Nanobody substitutions at the surface of the HicA toxin

The nanobody covered a patch on HicA, the toxin of a toxin-antitoxin system, where helices met neighboring loops and a short piece of strand. Much of this surface was nonpolar, made of alanine, proline, leucine and isoleucine, with a few basic residues among them. All structures and outcomes described here came from computational models, and none was checked by experiment.

Target sequence: MSVQKRKRELLRLAQAICPAATIEHSGHHLQITIRGPNGSRKVFCASTAGDHRDTKNIKRDILGAARATGLIAVNNNDRT

Starting nanobody: QVQLVETGGGLVQAGGSLRLSCAASGRTISNYNMAWFRQAPGTEREFVALIAATGGAFYADSVKGRFVISRDNDKNMAYLQMNSLKSEDTAIYYCGALNVYLLGDDDDDDVGWYWGQGTQVTVSS

Predicted structure:
């Protein structure tokens, strides 16, 4: 089943960065919650599988949420 | 490669306390988020606590107020102080480490936790 496999795959990806990450079906989308010391952030993605670029974009969004929640450092080289 | 060894597990009565230690080697932990996870028989591994390389701590709701995570970068150690233990805290506890300095680099999208082999905590009534 494409949707159930997609949920499992995305949860594994998110939990590799954020161990408290959860995923749930929200309307027409999957909602990944990233949690850290500075709060939580939601990452939304389609409930059906996209193409190969889809996973790359979702991983980028998870890393951005990880920065926002304090799981990883904001890169100071970008904003001195 | 970072290597992690957990110690301090054992048998303890409900209401008691234990302190788990995680000794890291191979790399200094200053650029790592350190975390504790646990797994009881027949269940999936459960997040317990995380202390970020930046110093912030985050806890699962089930342990908040009872457990305290800490780190000592000079000794390359992370710790989990477990107080007011309950039978549902019985599990194998794993120390984990994630290099967050490399995660801030757009060129490295491969990330993963390094894990120890675990230490058994058993809480009896």
């Amino acid at each position: 089943m494409s949707v159930q496999k997609r949920k499992r795959e995305l949860l594994r990806l998110a939990q590799a960065i954020c161990p408290a990450a959860t995923i749930e079906h929200s309307g027409h989308h999957l909602q990944i919650t990233i949690r850290g010391p500075n709060g939580s952030r939601k990452v939304f993605c389609a409930s059906t599988a996209g193409d190969h670029r889809d996973t790359k974009n979702i991983k980028r969004d998870i890393l951005g949420a990880a920065r926002a929640t304090g799981l990883i450092a904001v890169n100071n080289n970008d904003r001195t | 490669q970072v290597q992690l060894v957990e110690t301090g597990g054992g048998l303890v009565q409900a209401g008691g306390s234990l302190r788990l230690s995680c000794a890291a080697s191979g790399r200094t932990i200053s650029n790592y988020n350190m975390a504790w996870f646990r797994q009881a028989p027949g269940t999936e591994r459960e997040f317990v606590a995380l202390i970020a390389a930046t110093g912030g701590a985050f806890y699962a709701d089930s342990v908040k107020g009872r457990f305290v995570i800490s780190r000592d970068n000079d000794k390359n150690m992370a710790y989990l102080q477990m107080n007011s233990l309950k039978s549902e805290d019985t599990a194998i506890y794993y120390c984990g480490a994630l290099n967050v300095y490399l995660l801030g680099d757009d060129d490295d999208d491969d990330v993963g936790w390094y894990w120890g082999q675990g230490t058994q905590v058993t809480v009896s009534s």

At the start, binder residues F37, F47, L50 and W113 surrounded target P19. Binder F58 lay against target R35, G36 and P37, while the CDR3 loop reached target A16, I17 and I72. Each variant carried substitutions in the nanobody and was compared with the parent sequence, the best design up to that point.

The first variant combined N to V at position 33 with D to Q at position 110. In CDR1, N33 had hydrogen-bonded to the backbone of target L71, while D110 in CDR3 had no steady partner. The variant was predicted to bind worse and was dropped. It could not be placed reliably on the target, plausibly because a valine side chain cannot make that hydrogen bond.

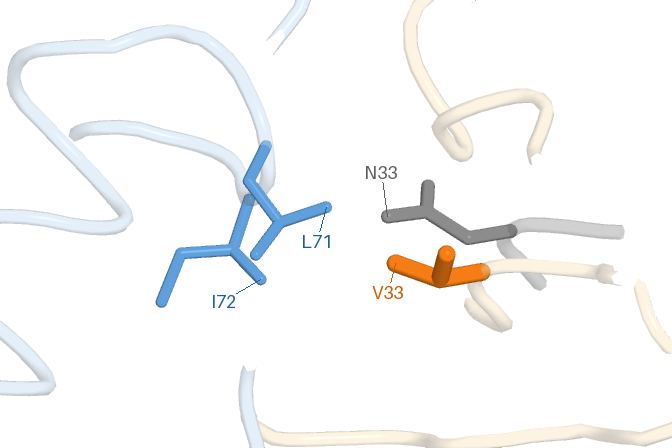
N to V at position 33 is shown near target L71 and I72, with the old side chain gray, the new one orange and target residues blue. Dashes in these pictures mark polar contacts in a single prediction; the text goes by what most predictions agree on, which may be fewer bonds.

Next came A to L at position 52 and V to N at position 100. A52 in CDR2 had grazed target P37 and G70, and V100 in CDR3 had rested on target I72. The pair was computed to be unfavorable, with no dependable binding geometry. Polar asparagine may have suited the isoleucine poorly, or leucine may have been too large.

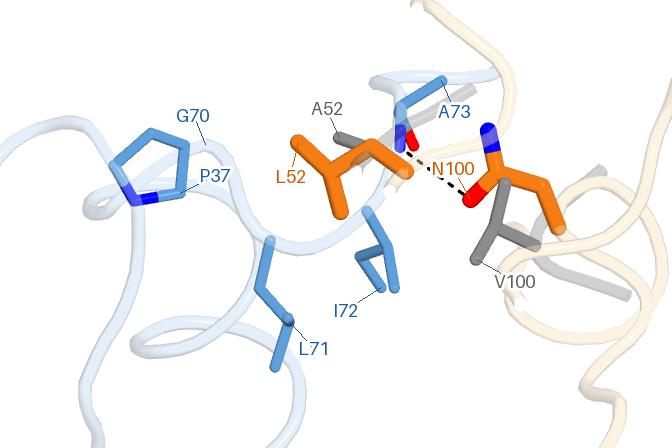
V to N at position 100 and A to L at position 52 are shown with target P37, G70, L71, I72 and A73.

G to K at position 56 was paired with D to E at position 110. G56 in CDR2 had only brushed target P37, and D110 had no lasting contact. Predicted binding was about the same, so the parent sequence stayed. K56 hydrogen-bonded to target N38 and binder Y101 met target R79, but binder L50 lost target L71 and binder W113 lost target A16. These gains and losses may have canceled out.

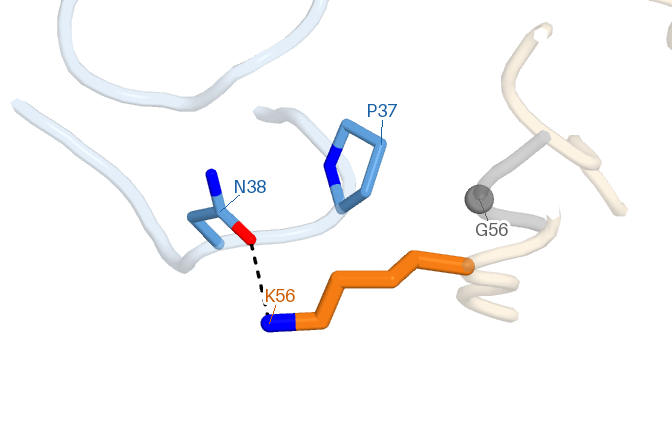
G to K at position 56 is shown with target P37 and N38.

Another variant carried L to V at position 50 and A to D at position 57, both in CDR2. L50 had bridged target P19 and L71, whereas A57 had no stable contact. It was predicted to bind worse, and its placement was uncertain. The shorter valine may have left a gap between the nonpolar surfaces, although the added charge could also have mattered.

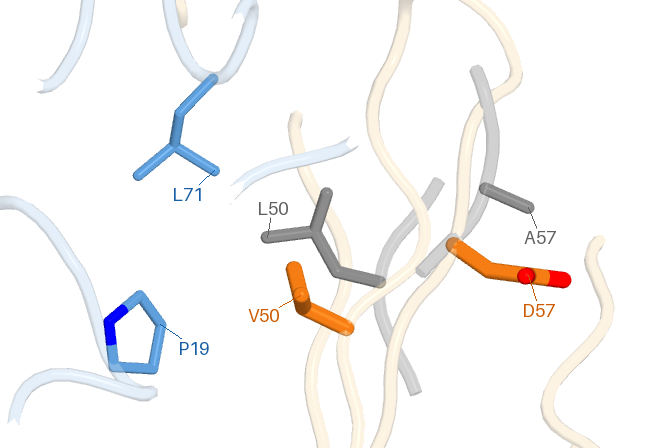
L to V at position 50 and A to D at position 57 are shown with target P19 and L71.

N to W at position 33 came with G to F at position 112. N33 had bonded to the backbone of target L71, and G112 in CDR3 had lightly touched target A16. These substitutions were computed to be unfavorable and gave no trustworthy complex. Both replacements of N33 were consistent with a useful hydrogen bond there, but two new aromatic rings could also have crowded the interface.

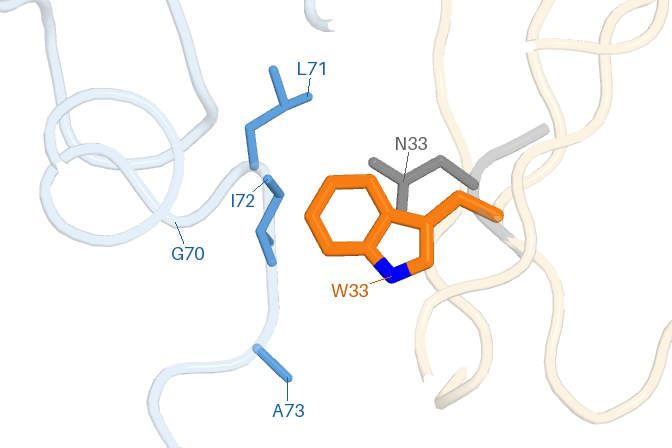
N to W at position 33 is shown with target G70, L71, I72 and A73.

A to T at position 57 and Y to A at position 101 altered residues in CDR2 and CDR3 that had no steady hold on the target. This variant was predicted to bind better and became the parent sequence. The nanobody shifted, bringing its T54 against target A73, while T57 grazed target P37 and A101 made no stable contact. The benefit was probably indirect, since the substituted residues' own contacts did not explain it.

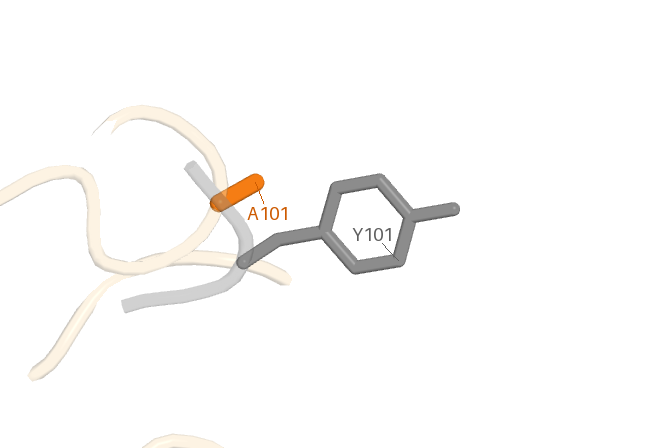
Y to A at position 101 is shown, with no target residue near enough to draw.

A to L at position 52 was then combined with F to V at position 58 in CDR2. A52 had skimmed target G70 and L71, and F58 had lain across target A20, R35 and G36. The result was predicted to bind far worse, with no reliable placement. Valine probably could not replace the ring's broad contact, though leucine at position 52 had now appeared in two unfavorable variants and may have contributed.

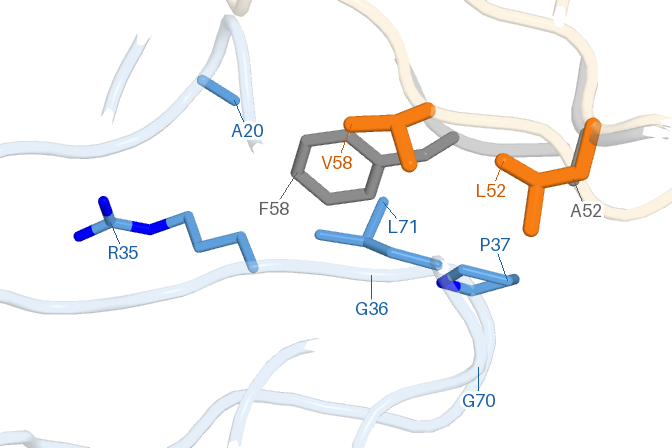
F to V at position 58 and A to L at position 52 are shown with target A20, R35, G36, P37, G70 and L71.

G to S at position 56 accompanied L to R at position 98. G56 had lightly touched target P37, as L98 in CDR3 had target A16 and I17. The combination was computed to be strongly unfavorable, and no convincing complex emerged. A likely cause was the charged arginine, which would be costly to bury beside nonpolar residues, but it was not tested alone.

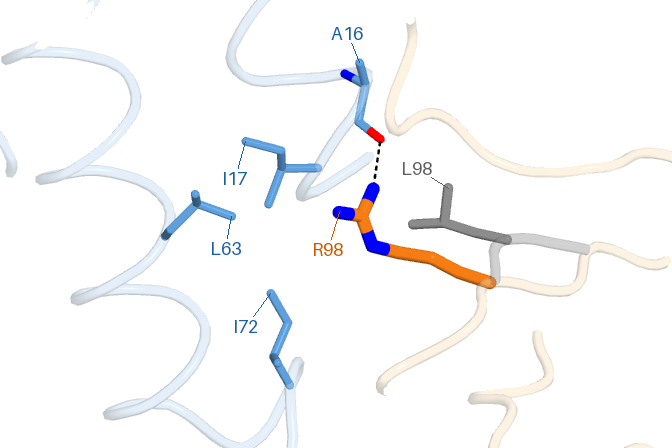
L to R at position 98 is shown with target A16, I17, L63 and I72.

Within CDR3, L to M at position 103 was joined by D to A at position 106. L103 had nestled against target I17, L63 and I72, and D106 had no regular partner. The variant was predicted to bind worse. M103 kept the same neighbors and A106 grazed target K56 and K59, so the contacts explained little. Removing a negative charge near those lysines may have cost some attraction.

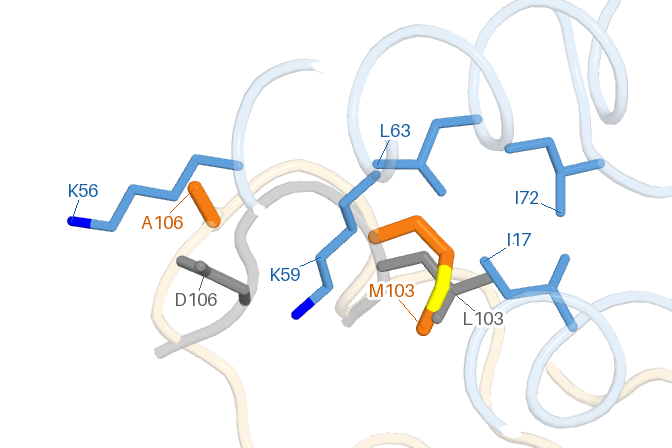
L to M at position 103 and D to A at position 106 are shown with target I17, K56, K59, L63 and I72.

The next variant had L to W at position 103 and W to T at position 113. L103 had contacted target I17, L63 and I72, while W113, also in CDR3, had covered target A16 and P19 and bonded to the A16 backbone. The pair was computed to be favorable and was carried forward. In a shifted complex, W103 hydrogen-bonded to the backbone of target L13 and lay against target L13, A16, I17, K59, I62 and L63. T113 only brushed target A16. Binder L98 gained target P19, binder V100 gained target I17, and the backbone of binder G104 bonded to target K59. The broad indole, with its hydrogen-bond donor, seemed well suited to this helical surface, and the smaller T113 may have permitted the shift.

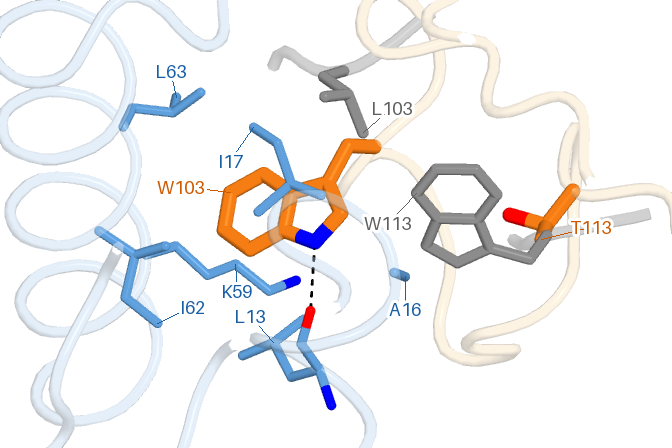
L to W at position 103 and W to T at position 113 are shown with target L13, A16, I17, K59, I62 and L63, the old binder overlaid on the new pose.

W to L at position 103 was tried with G to N at position 104. W103 had spanned the target helices, and the G104 backbone had bonded to target K59. This variant was predicted to bind worse. The nanobody moved, L103 returned to target I17, L63 and I72, N104 merely grazed target L63, and binder V100 lost target I17. The smaller contact area and the missing hydrogen bonds probably both contributed.

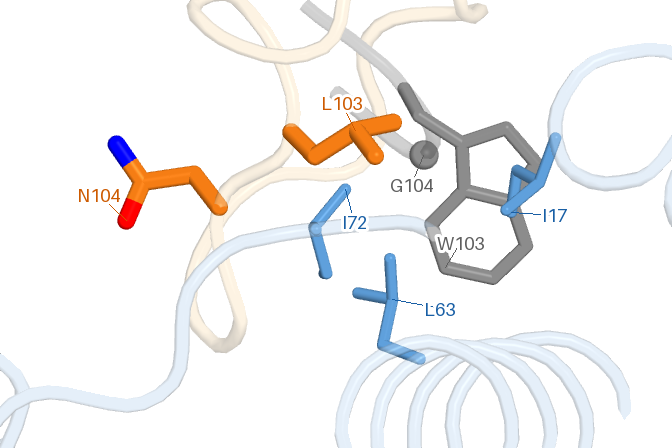
W to L at position 103 and G to N at position 104 are shown with target I17, L63 and I72, the old binder overlaid on the new pose.

L to I at position 50 came with G to S at position 104. L50 had touched target P19 and L71, and G104 had bonded to target K59. The substitutions were computed to be unfavorable. I50 kept both partners, but S104 had no steady contact and binder W103 lost its bond to target L13. This suggested that glycine allowed a backbone shape that supported both hydrogen bonds.

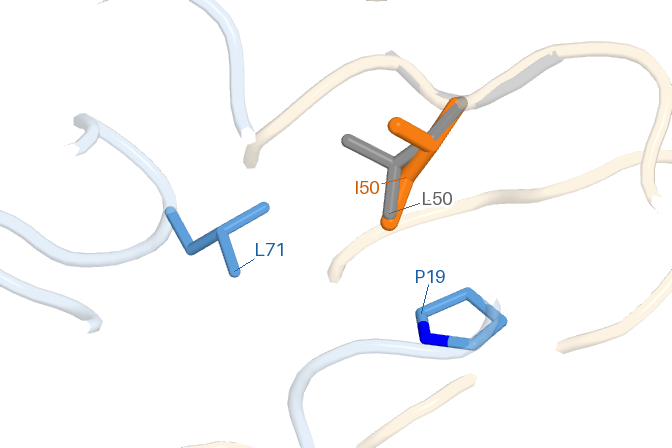
L to I at position 50 is shown with target P19 and L71.

L to N at position 50 was combined with D to N at position 109. L50 had rested on target P19 and L71, and D109 in CDR3 on target R12. The variant was predicted to bind much worse and could not be positioned with confidence. A polar amide in a nonpolar cluster, the loss of charge beside the arginine, or both could have been responsible.

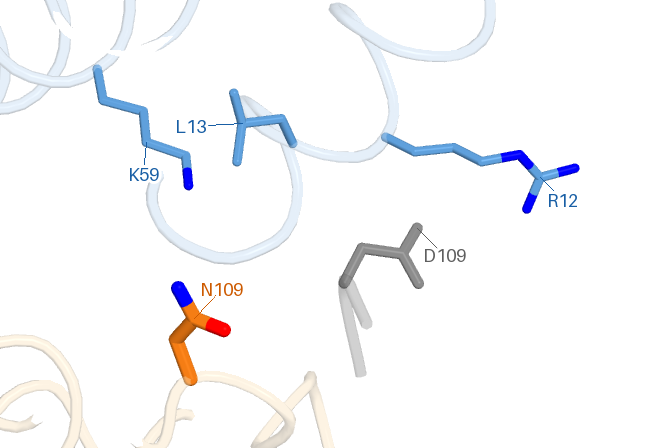
D to N at position 109 is shown with target R12, L13 and K59, the variant overlaid on the earlier design's pose.

G to L at position 56 and D to E at position 106 changed residues that had just reached target P37 and K59, respectively. Together they were computed to be strongly unfavorable, leaving the binding geometry unresolved. Those faint contacts did not explain so large an effect, and bulk alone was a doubtful cause, because lysine had been tolerated at position 56 in an earlier parent sequence.

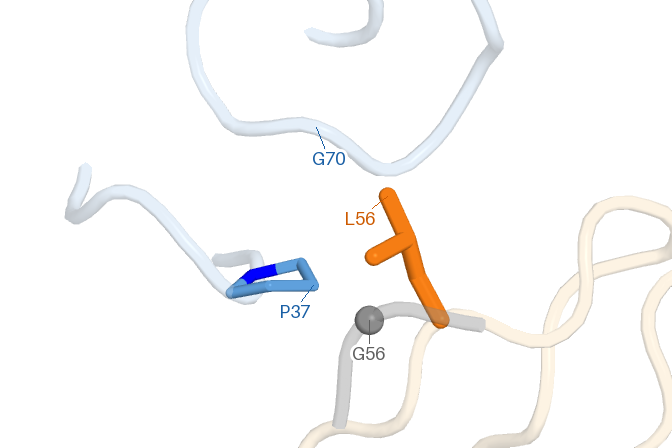
G to L at position 56 is shown with target P37 and G70.

In CDR2, A to V at position 52 was paired with T to I at position 54. A52 had skimmed target G70 and L71, and T54 had rested on target A73. This variant was predicted to bind better and became the parent sequence. V52 fitted against target P37 and L71, and I54 against target I72 and A73. Binder A35 gained target P19, although binder L50 lost target L71 and binder F58 lost target P37. Modestly larger nonpolar side chains probably filled the space beside these loops more fully.

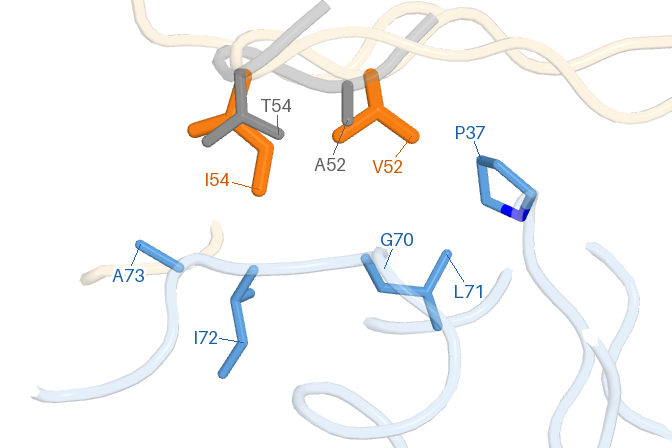
T to I at position 54 and A to V at position 52 are shown with target P37, G70, L71, I72 and A73.

T to P at position 57 was tested with W to L at position 103. T57 had brushed target P37, while W103 had covered the helices and bonded to target L13. The variant was predicted to bind far worse. P57 had no stable contact, L103 only grazed target K59, L63 and R67, and binder I54 lost target I72. Removing the indole was probably costly again, and proline may also have distorted CDR2.

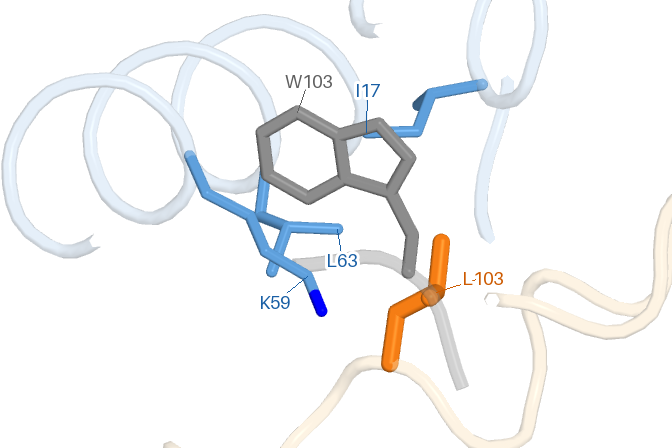
W to L at position 103 is shown with target I17, K59 and L63, the old binder overlaid on the new pose.

The best design carried A to V at position 52, T to I at position 54, A to T at position 57, Y to A at position 101, L to W at position 103 and W to T at position 113. It was predicted to bind far better than the starting nanobody, with moderate confidence in the modelled interface.

Final nanobody: QVQLVETGGGLVQAGGSLRLSCAASGRTISNYNMAWFRQAPGTEREFVALIVAIGGTFYADSVKGRFVISRDNDKNMAYLQMNSLKSEDTAIYYCGALNVALWGDDDDDDVGTYWGQGTQVTVSS

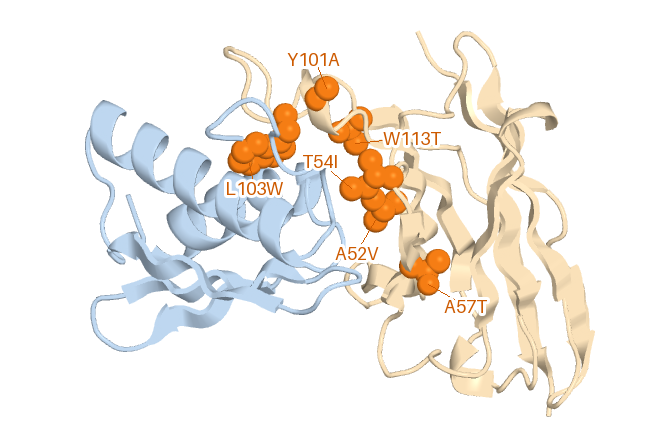
The whole final complex is shown with the target pale blue, the binder pale orange and side chains that differ from the start as orange spheres.

Overall, the predictions favored close nonpolar packing supported by a few hydrogen bonds involving backbone atoms. Against the target helices, they favored tryptophan at binder position 103 followed by glycine at 104. Against the loops, they favored branched nonpolar residues, valine at 52 and isoleucine at 54. Binder A35, F37, F47, L50 and L98 enclosed target P19, binder F58 covered target A20, R35 and G36, and binder V100 joined target I17 and I72. Binder N33 bonded to the backbone of target L71, and binder D110 formed a salt bridge with target R12.

Because substitutions came in pairs, the warnings about single positions remained inferences. The predictions disfavored variants that put polar or charged residues at binder positions 50, 98 or 100, removed the rings at 58 or 103, placed leucine at 52, replaced N33 or G104, or neutralized D106 or D109 near the target's basic residues.